Interviewer: How does a nanobody hold a site where small polar side chains and exposed backbone sit among greasy patches and positive charges? The target is an HTH marR-type domain-containing protein from Candidatus Thorarchaeota.

Target sequence: MAFQLPGSALVVLRSLARSGPMSPKEITSTTKLPPRTVSSAIKRLSRLRLLRRVPDLQDMRKCLYGPNLEVAKEMVTKYGSDSMVAVQLSLILAVR

Starting nanobody: EVQLVESGGGLVQAGGSLRLSCVASGIFPNLNDAAWYRQPPGNERDWVATIEGDDTYYADSVKGRFTVSRDNAKNTLYLQMNSLEPEDTATYYCWDLIRDIWGQGTLVTVSS

Designer: It has to balance hydrogen bonding with nonpolar contact. All structures and binding effects here are computed, not measured. Numbering runs sequentially along each chain, and every mutation is in the nanobody.

Interviewer: In CDR1, D33 lies against target G7 and hydrogen-bonds to its backbone. In CDR3, I98 touches target L10, while its backbone bonds to target R14. Would D33Y with I98L disrupt binding?

Designer: Yes, predicted binding suffers badly, and no reliable complex emerges. Tyrosine may be too bulky beside G7, but the two mutations can't be separated.

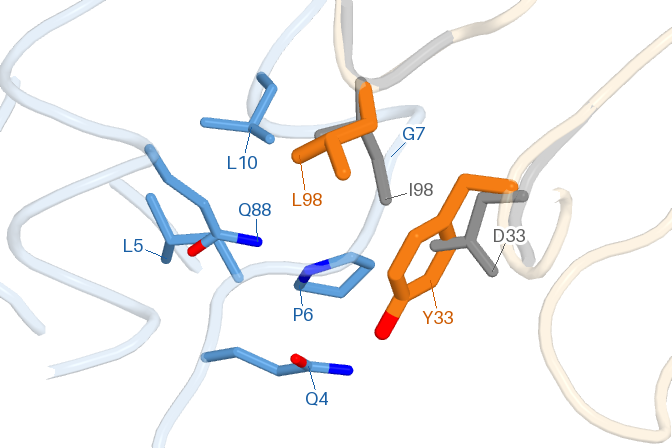
D33Y and I98L overlaid on the earlier pose near target G7 and L10, with old side chains gray, new ones orange and target residues blue. Throughout, dashed lines are the polar contacts of just the one model drawn; the text follows the consensus of the predictions, so the two can differ.

Interviewer: A34, in CDR1, has no steady target contact. Is A34V expected to keep, gain or lose binding?

Designer: Likely to gain, and this mutant becomes the working design. Valine makes no steady contact either, so any benefit is probably indirect, perhaps through firmer packing within the nanobody.

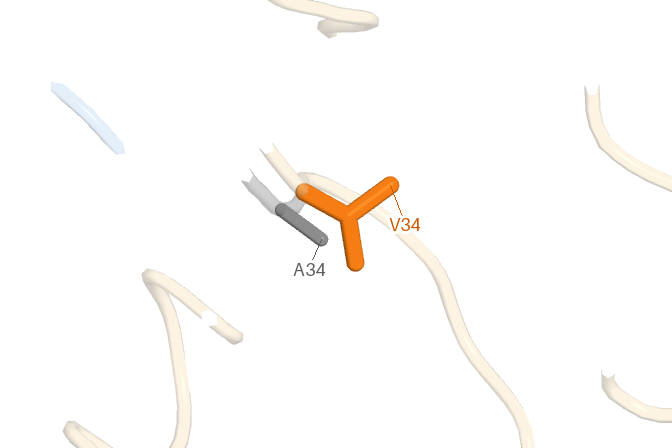
A34V, with no target residue close enough to draw.

Interviewer: D33I with I98L again changes the residues meeting target G7, L10 and R14. Would dropping it mean missing a better binder?

Designer: No, predicted binding declines steeply, with no dependable pose. Isoleucine's side chain cannot hydrogen-bond, which may matter at 33, though I98L could contribute.

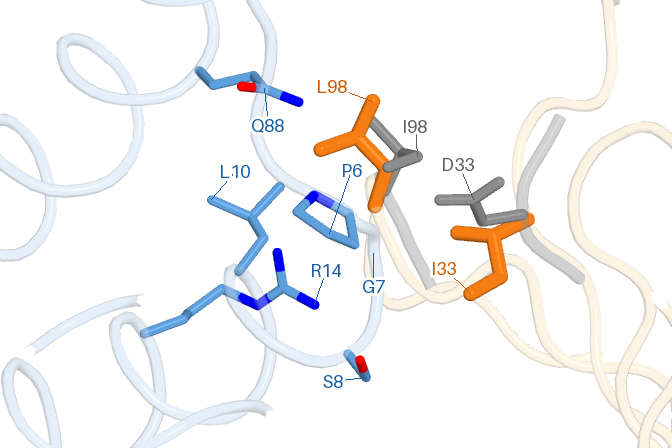
D33I and I98L overlaid on the earlier pose near target G7, L10 and R14.

Interviewer: F28, in CDR1, has no steady contact, while I98 meets target L10 and R14. Could F28Y with I98S cost some grip?

Designer: No, the modelled grip stays about as before, and neither is kept. S98 loses L10 but retains the backbone bond to R14, suggesting that isoleucine's bulk is dispensable.

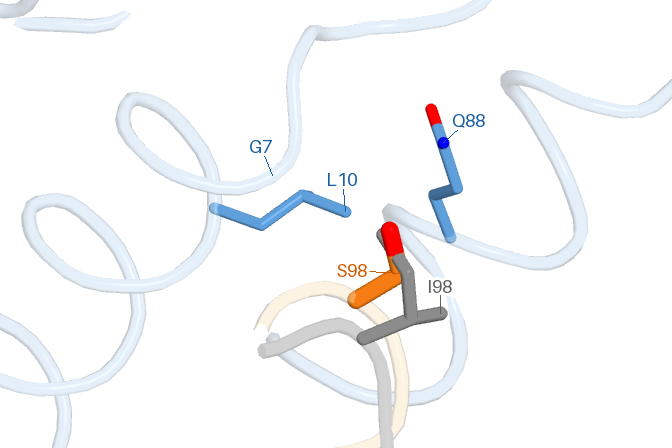
I98S near target G7, L10 and Q88.

Interviewer: Does D33Q with I98S, at those same contacts with target G7, L10 and R14, strengthen binding?

Designer: No, computed binding is much weaker and the pose uncertain. Since I98S was tolerated alongside F28Y, suspicion falls on the longer, uncharged glutamine.

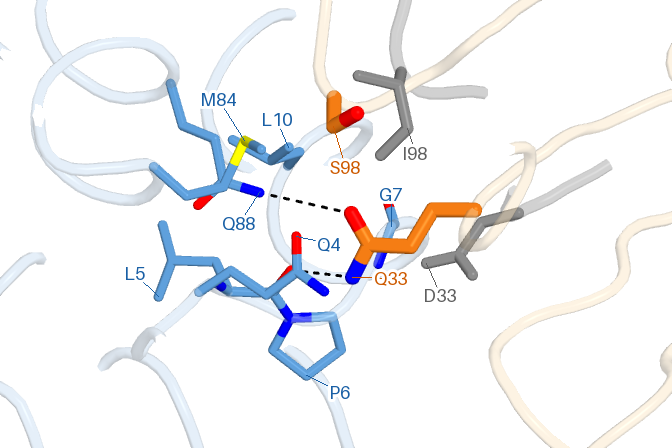
D33Q and I98S near target P6, G7 and L10.

Interviewer: P29, in CDR1, makes no lasting target contact. Does P29A reduce affinity?

Designer: No, predicted affinity is essentially unchanged, and proline stays. Alanine also sits clear of the target.

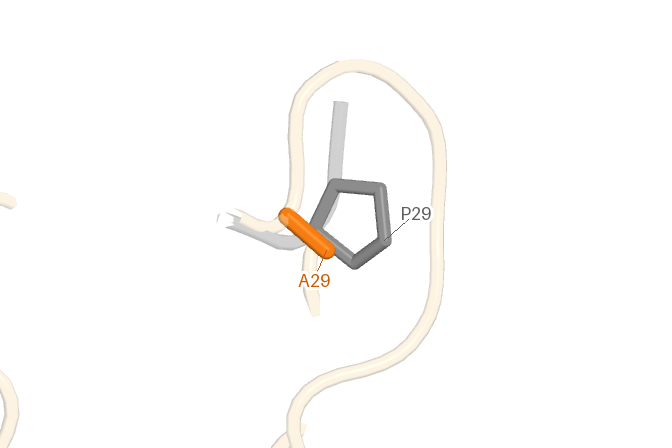
P29A, with no target residue within drawing range.

Interviewer: In CDR3, W95 rests on target V11, and R99 has no steady partner. Would W95R with R99W disrupt binding?

Designer: No, it greatly enhances predicted binding, and both join A34V in the working design. R95 hydrogen-bonds to the backbone of target T31, and W99 lies against target L91. Meanwhile, L97 loses its backbone bond to target R14, and D100 gives up salt bridges to target R14 and R18, now touching V11. The new contacts apparently outweigh those losses, though neither mutation can take sole credit.

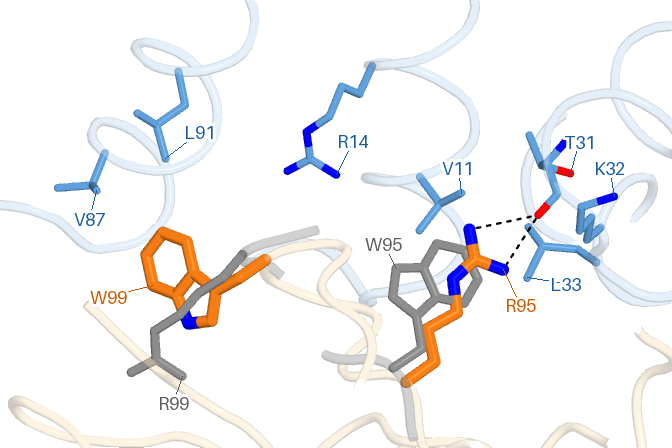
W95R and R99W near target V11, T31 and L91.

Interviewer: With CDR3's D100 against target V11, should D100F keep, gain or lose binding?

Designer: Likely to lose a great deal, and no convincing complex forms. A ring might seem suited to valine, but it may crowd the site and removes a negative charge near target arginines.

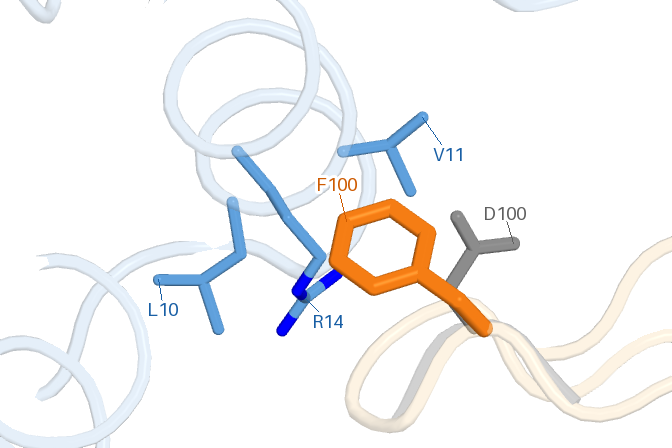
D100F overlaid on the earlier pose near target L10, V11 and R14.

Interviewer: D33T alone changes the residue bonded to target G7. Would skipping it mean missing a better binder?

Designer: No, modelled binding falls sharply, without a trustworthy pose. Even a small polar substitute falls short, suggesting that aspartate's carboxylate suits this exposed backbone at the start of a helix.

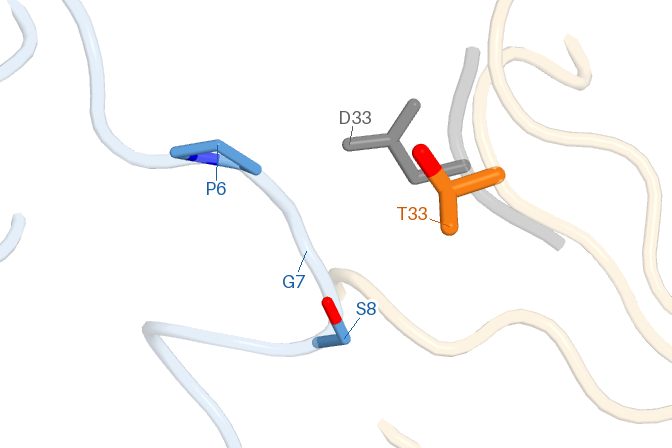
D33T beside target P6, G7 and S8.

Interviewer: Could D100E, at the contact with target V11, loosen the grip?

Designer: Yes, the predicted grip loosens greatly, leaving the placement unresolved. Glutamate keeps the charge, so charge alone isn't enough. Like phenylalanine, it may simply be too large.

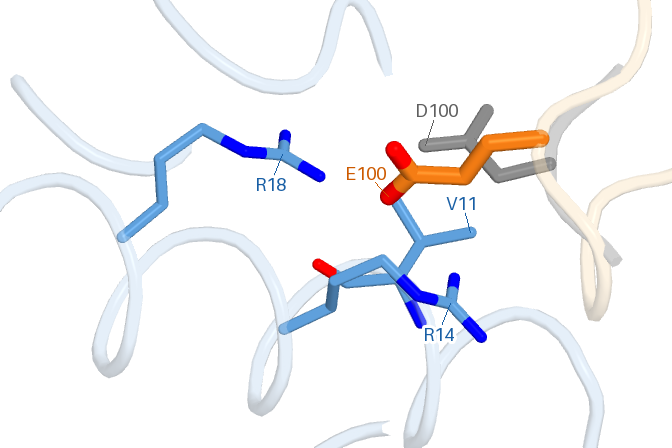
D100E overlaid on the earlier pose near target V11, R14 and R18.

Interviewer: In CDR2, E52 touches target P6 and hydrogen-bonds to both backbone and side chain of target S8. Does E52K strengthen binding?

Designer: No, computed binding is far weaker, with no settled pose. Lysine cannot accept those hydrogen bonds, and a helix's amino end generally prefers negative charge.

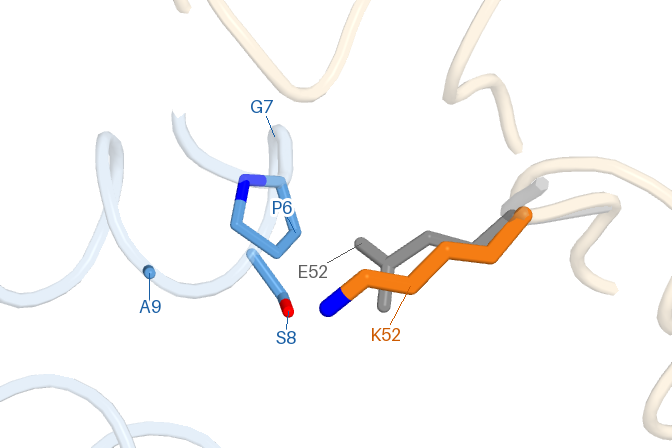
E52K overlaid on the earlier pose near target P6, G7 and S8.

Interviewer: R95 bonds to the backbone of target T31. Does R95F reduce affinity?

Designer: Yes, predicted affinity drops heavily, and the docking is unreliable. Phenylalanine cannot donate that bond. Tryptophan served here earlier, so the need for arginine may depend on the altered CDR3 contacts.

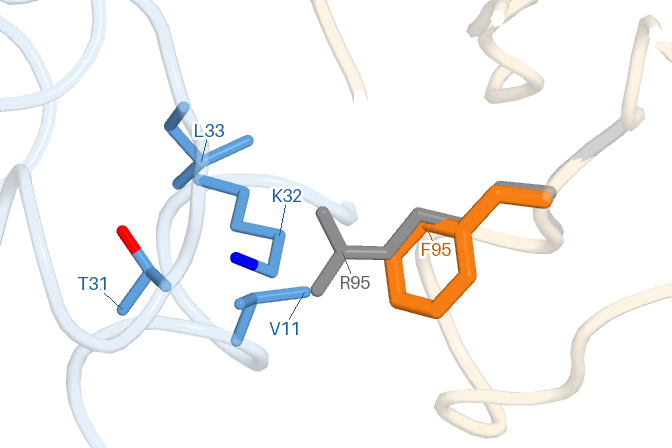
R95F overlaid on the earlier pose near target V11, T31 and K32.

Interviewer: D33 bonds to target G7, and CDR3's L97 nestles against target G7 and V11. Would D33N with L97W disrupt binding?

Designer: Yes, severely in the model, which finds no credible pose. Asparagine removes the charge and tryptophan adds bulk, so either could be responsible.

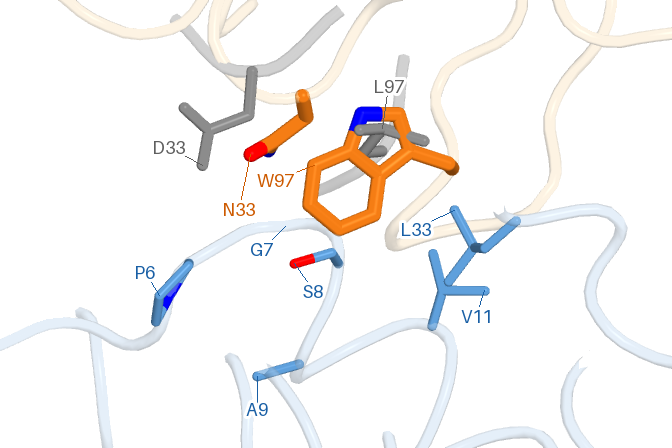
D33N and L97W overlaid on the earlier pose near target G7, S8 and V11.

Interviewer: What is expected of R95H, at the bond to target T31: keeping, gaining or losing binding?

Designer: A large loss is likely, with no clear binding arrangement. Histidine can donate hydrogen bonds, but it is shorter and mostly neutral, so it probably cannot stand in for arginine.

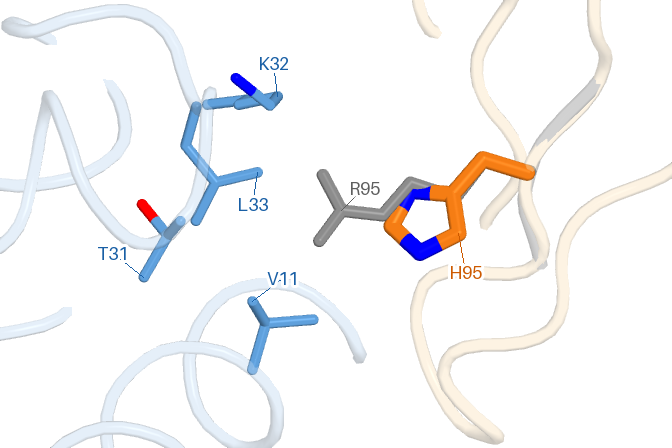
R95H overlaid on the earlier pose near target T31, K32 and L33.

Interviewer: E52 meets target P6 and S8, and L97 meets target G7 and V11. If I drop E52N with L97F, do I miss a better binder?

Designer: No, expected binding declines drastically, and the pose is in doubt. Asparagine may fall short of S8, or phenylalanine may crowd G7. This mutant can't distinguish them.

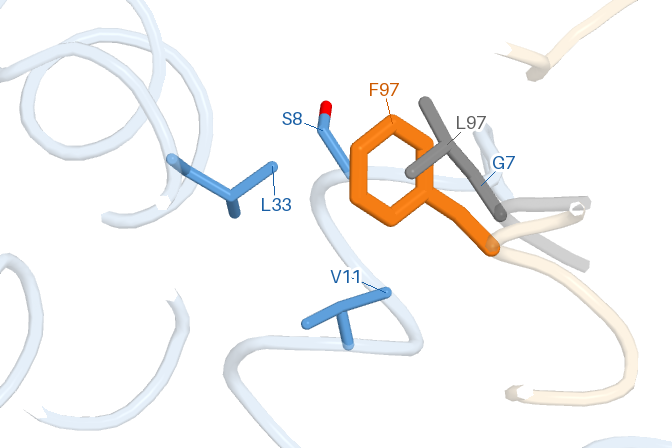
L97F overlaid on the earlier pose near target G7, S8 and V11.

Interviewer: Could L97E alone, against target G7 and V11, cost some grip?

Designer: Yes, much of the modelled grip goes, along with any well-defined pose. Burying a carboxylate against a nonpolar patch is probably costly.

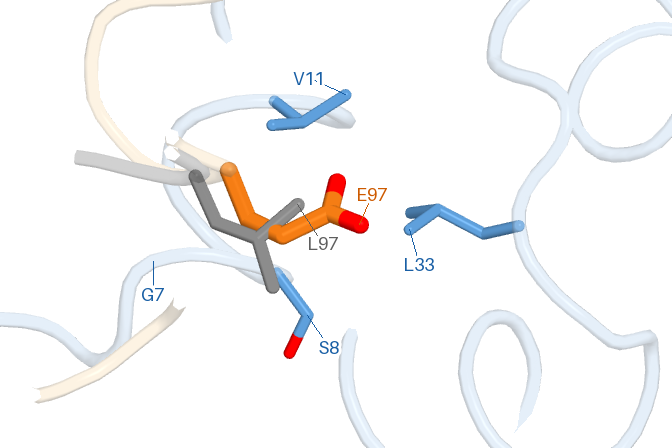
L97E overlaid on the earlier pose near target G7, V11 and L33.

Interviewer: I98 now touches target G7 and L10, with its backbone still bonded to target R14. Does I98Q strengthen binding?

Designer: Yes, predicted binding improves, and Q98 enters the working design. It retains only the backbone bond. That fits serine being tolerated here, but the contacts don't explain the gain.

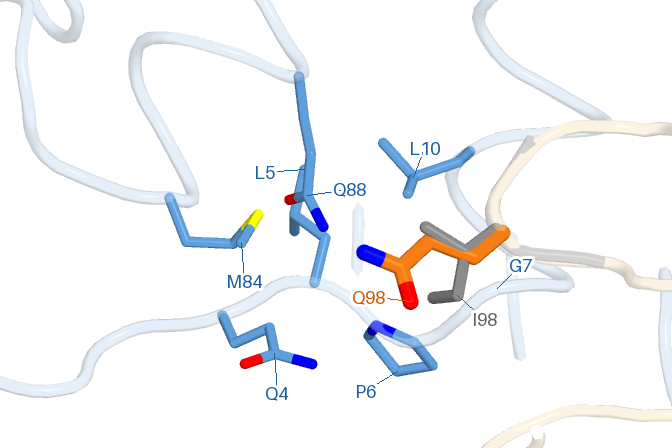
I98Q near target G7, L10 and Q88.

Interviewer: F28 still has no steady partner. Does F28Y by itself reduce affinity?

Designer: No, computed affinity stays about level, so phenylalanine remains. Tyrosine finds no lasting contact for its added hydroxyl.

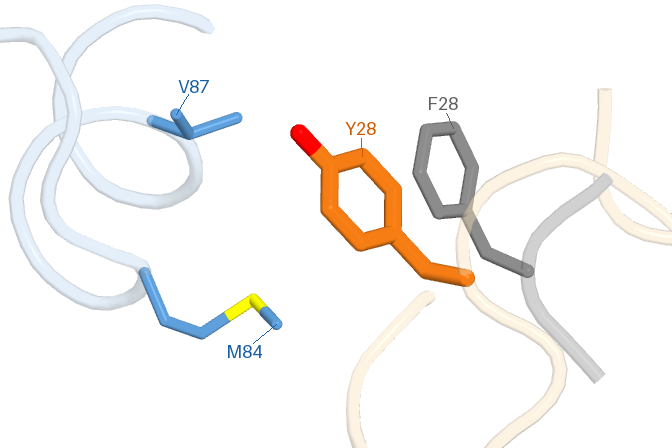
F28Y near target M84 and V87.

Interviewer: Which design comes out best overall?

Designer: The one carrying A34V, W95R, I98Q and R99W. It is predicted to bind far better than the start, with a confidently modelled interface.

Final nanobody: EVQLVESGGGLVQAGGSLRLSCVASGIFPNLNDVAWYRQPPGNERDWVATIEGDDTYYADSVKGRFTVSRDNAKNTLYLQMNSLEPEDTATYYCRDLQWDIWGQGTLVTVSS

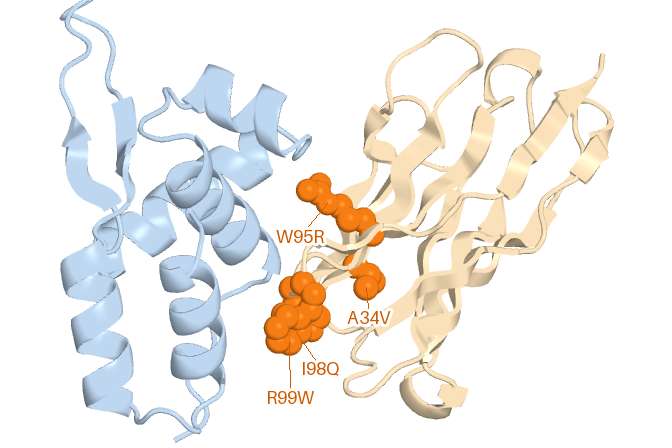
The final complex, with the target pale blue, the nanobody pale orange and the changed side chains as orange spheres.

Interviewer: So what does this target want from a binder?

Designer: The predictions favor acidic side chains where the target's helix begins, with D33 at G7 and E52 at S8. They favor nonpolar L97 against target G7 and V11, and compact D100 beside V11. They also favor the pairing of R95, reaching target T31's backbone, with W99 on target L91. Valine is preferred to alanine at 34, and glutamine to isoleucine at 98, where the backbone bonds to target R14.

Framework residues Y37 and W47 meet target K32 and P34 respectively, but neither was varied. The changes at 28 and 29 make little predicted difference.

The models argue against replacing D33, reversing the charge at 52, putting an acid at 97, enlarging D100, or swapping R95 for a ring once W99 is present. Aromatics at 97 look doubtful too, though they only appeared alongside other mutations.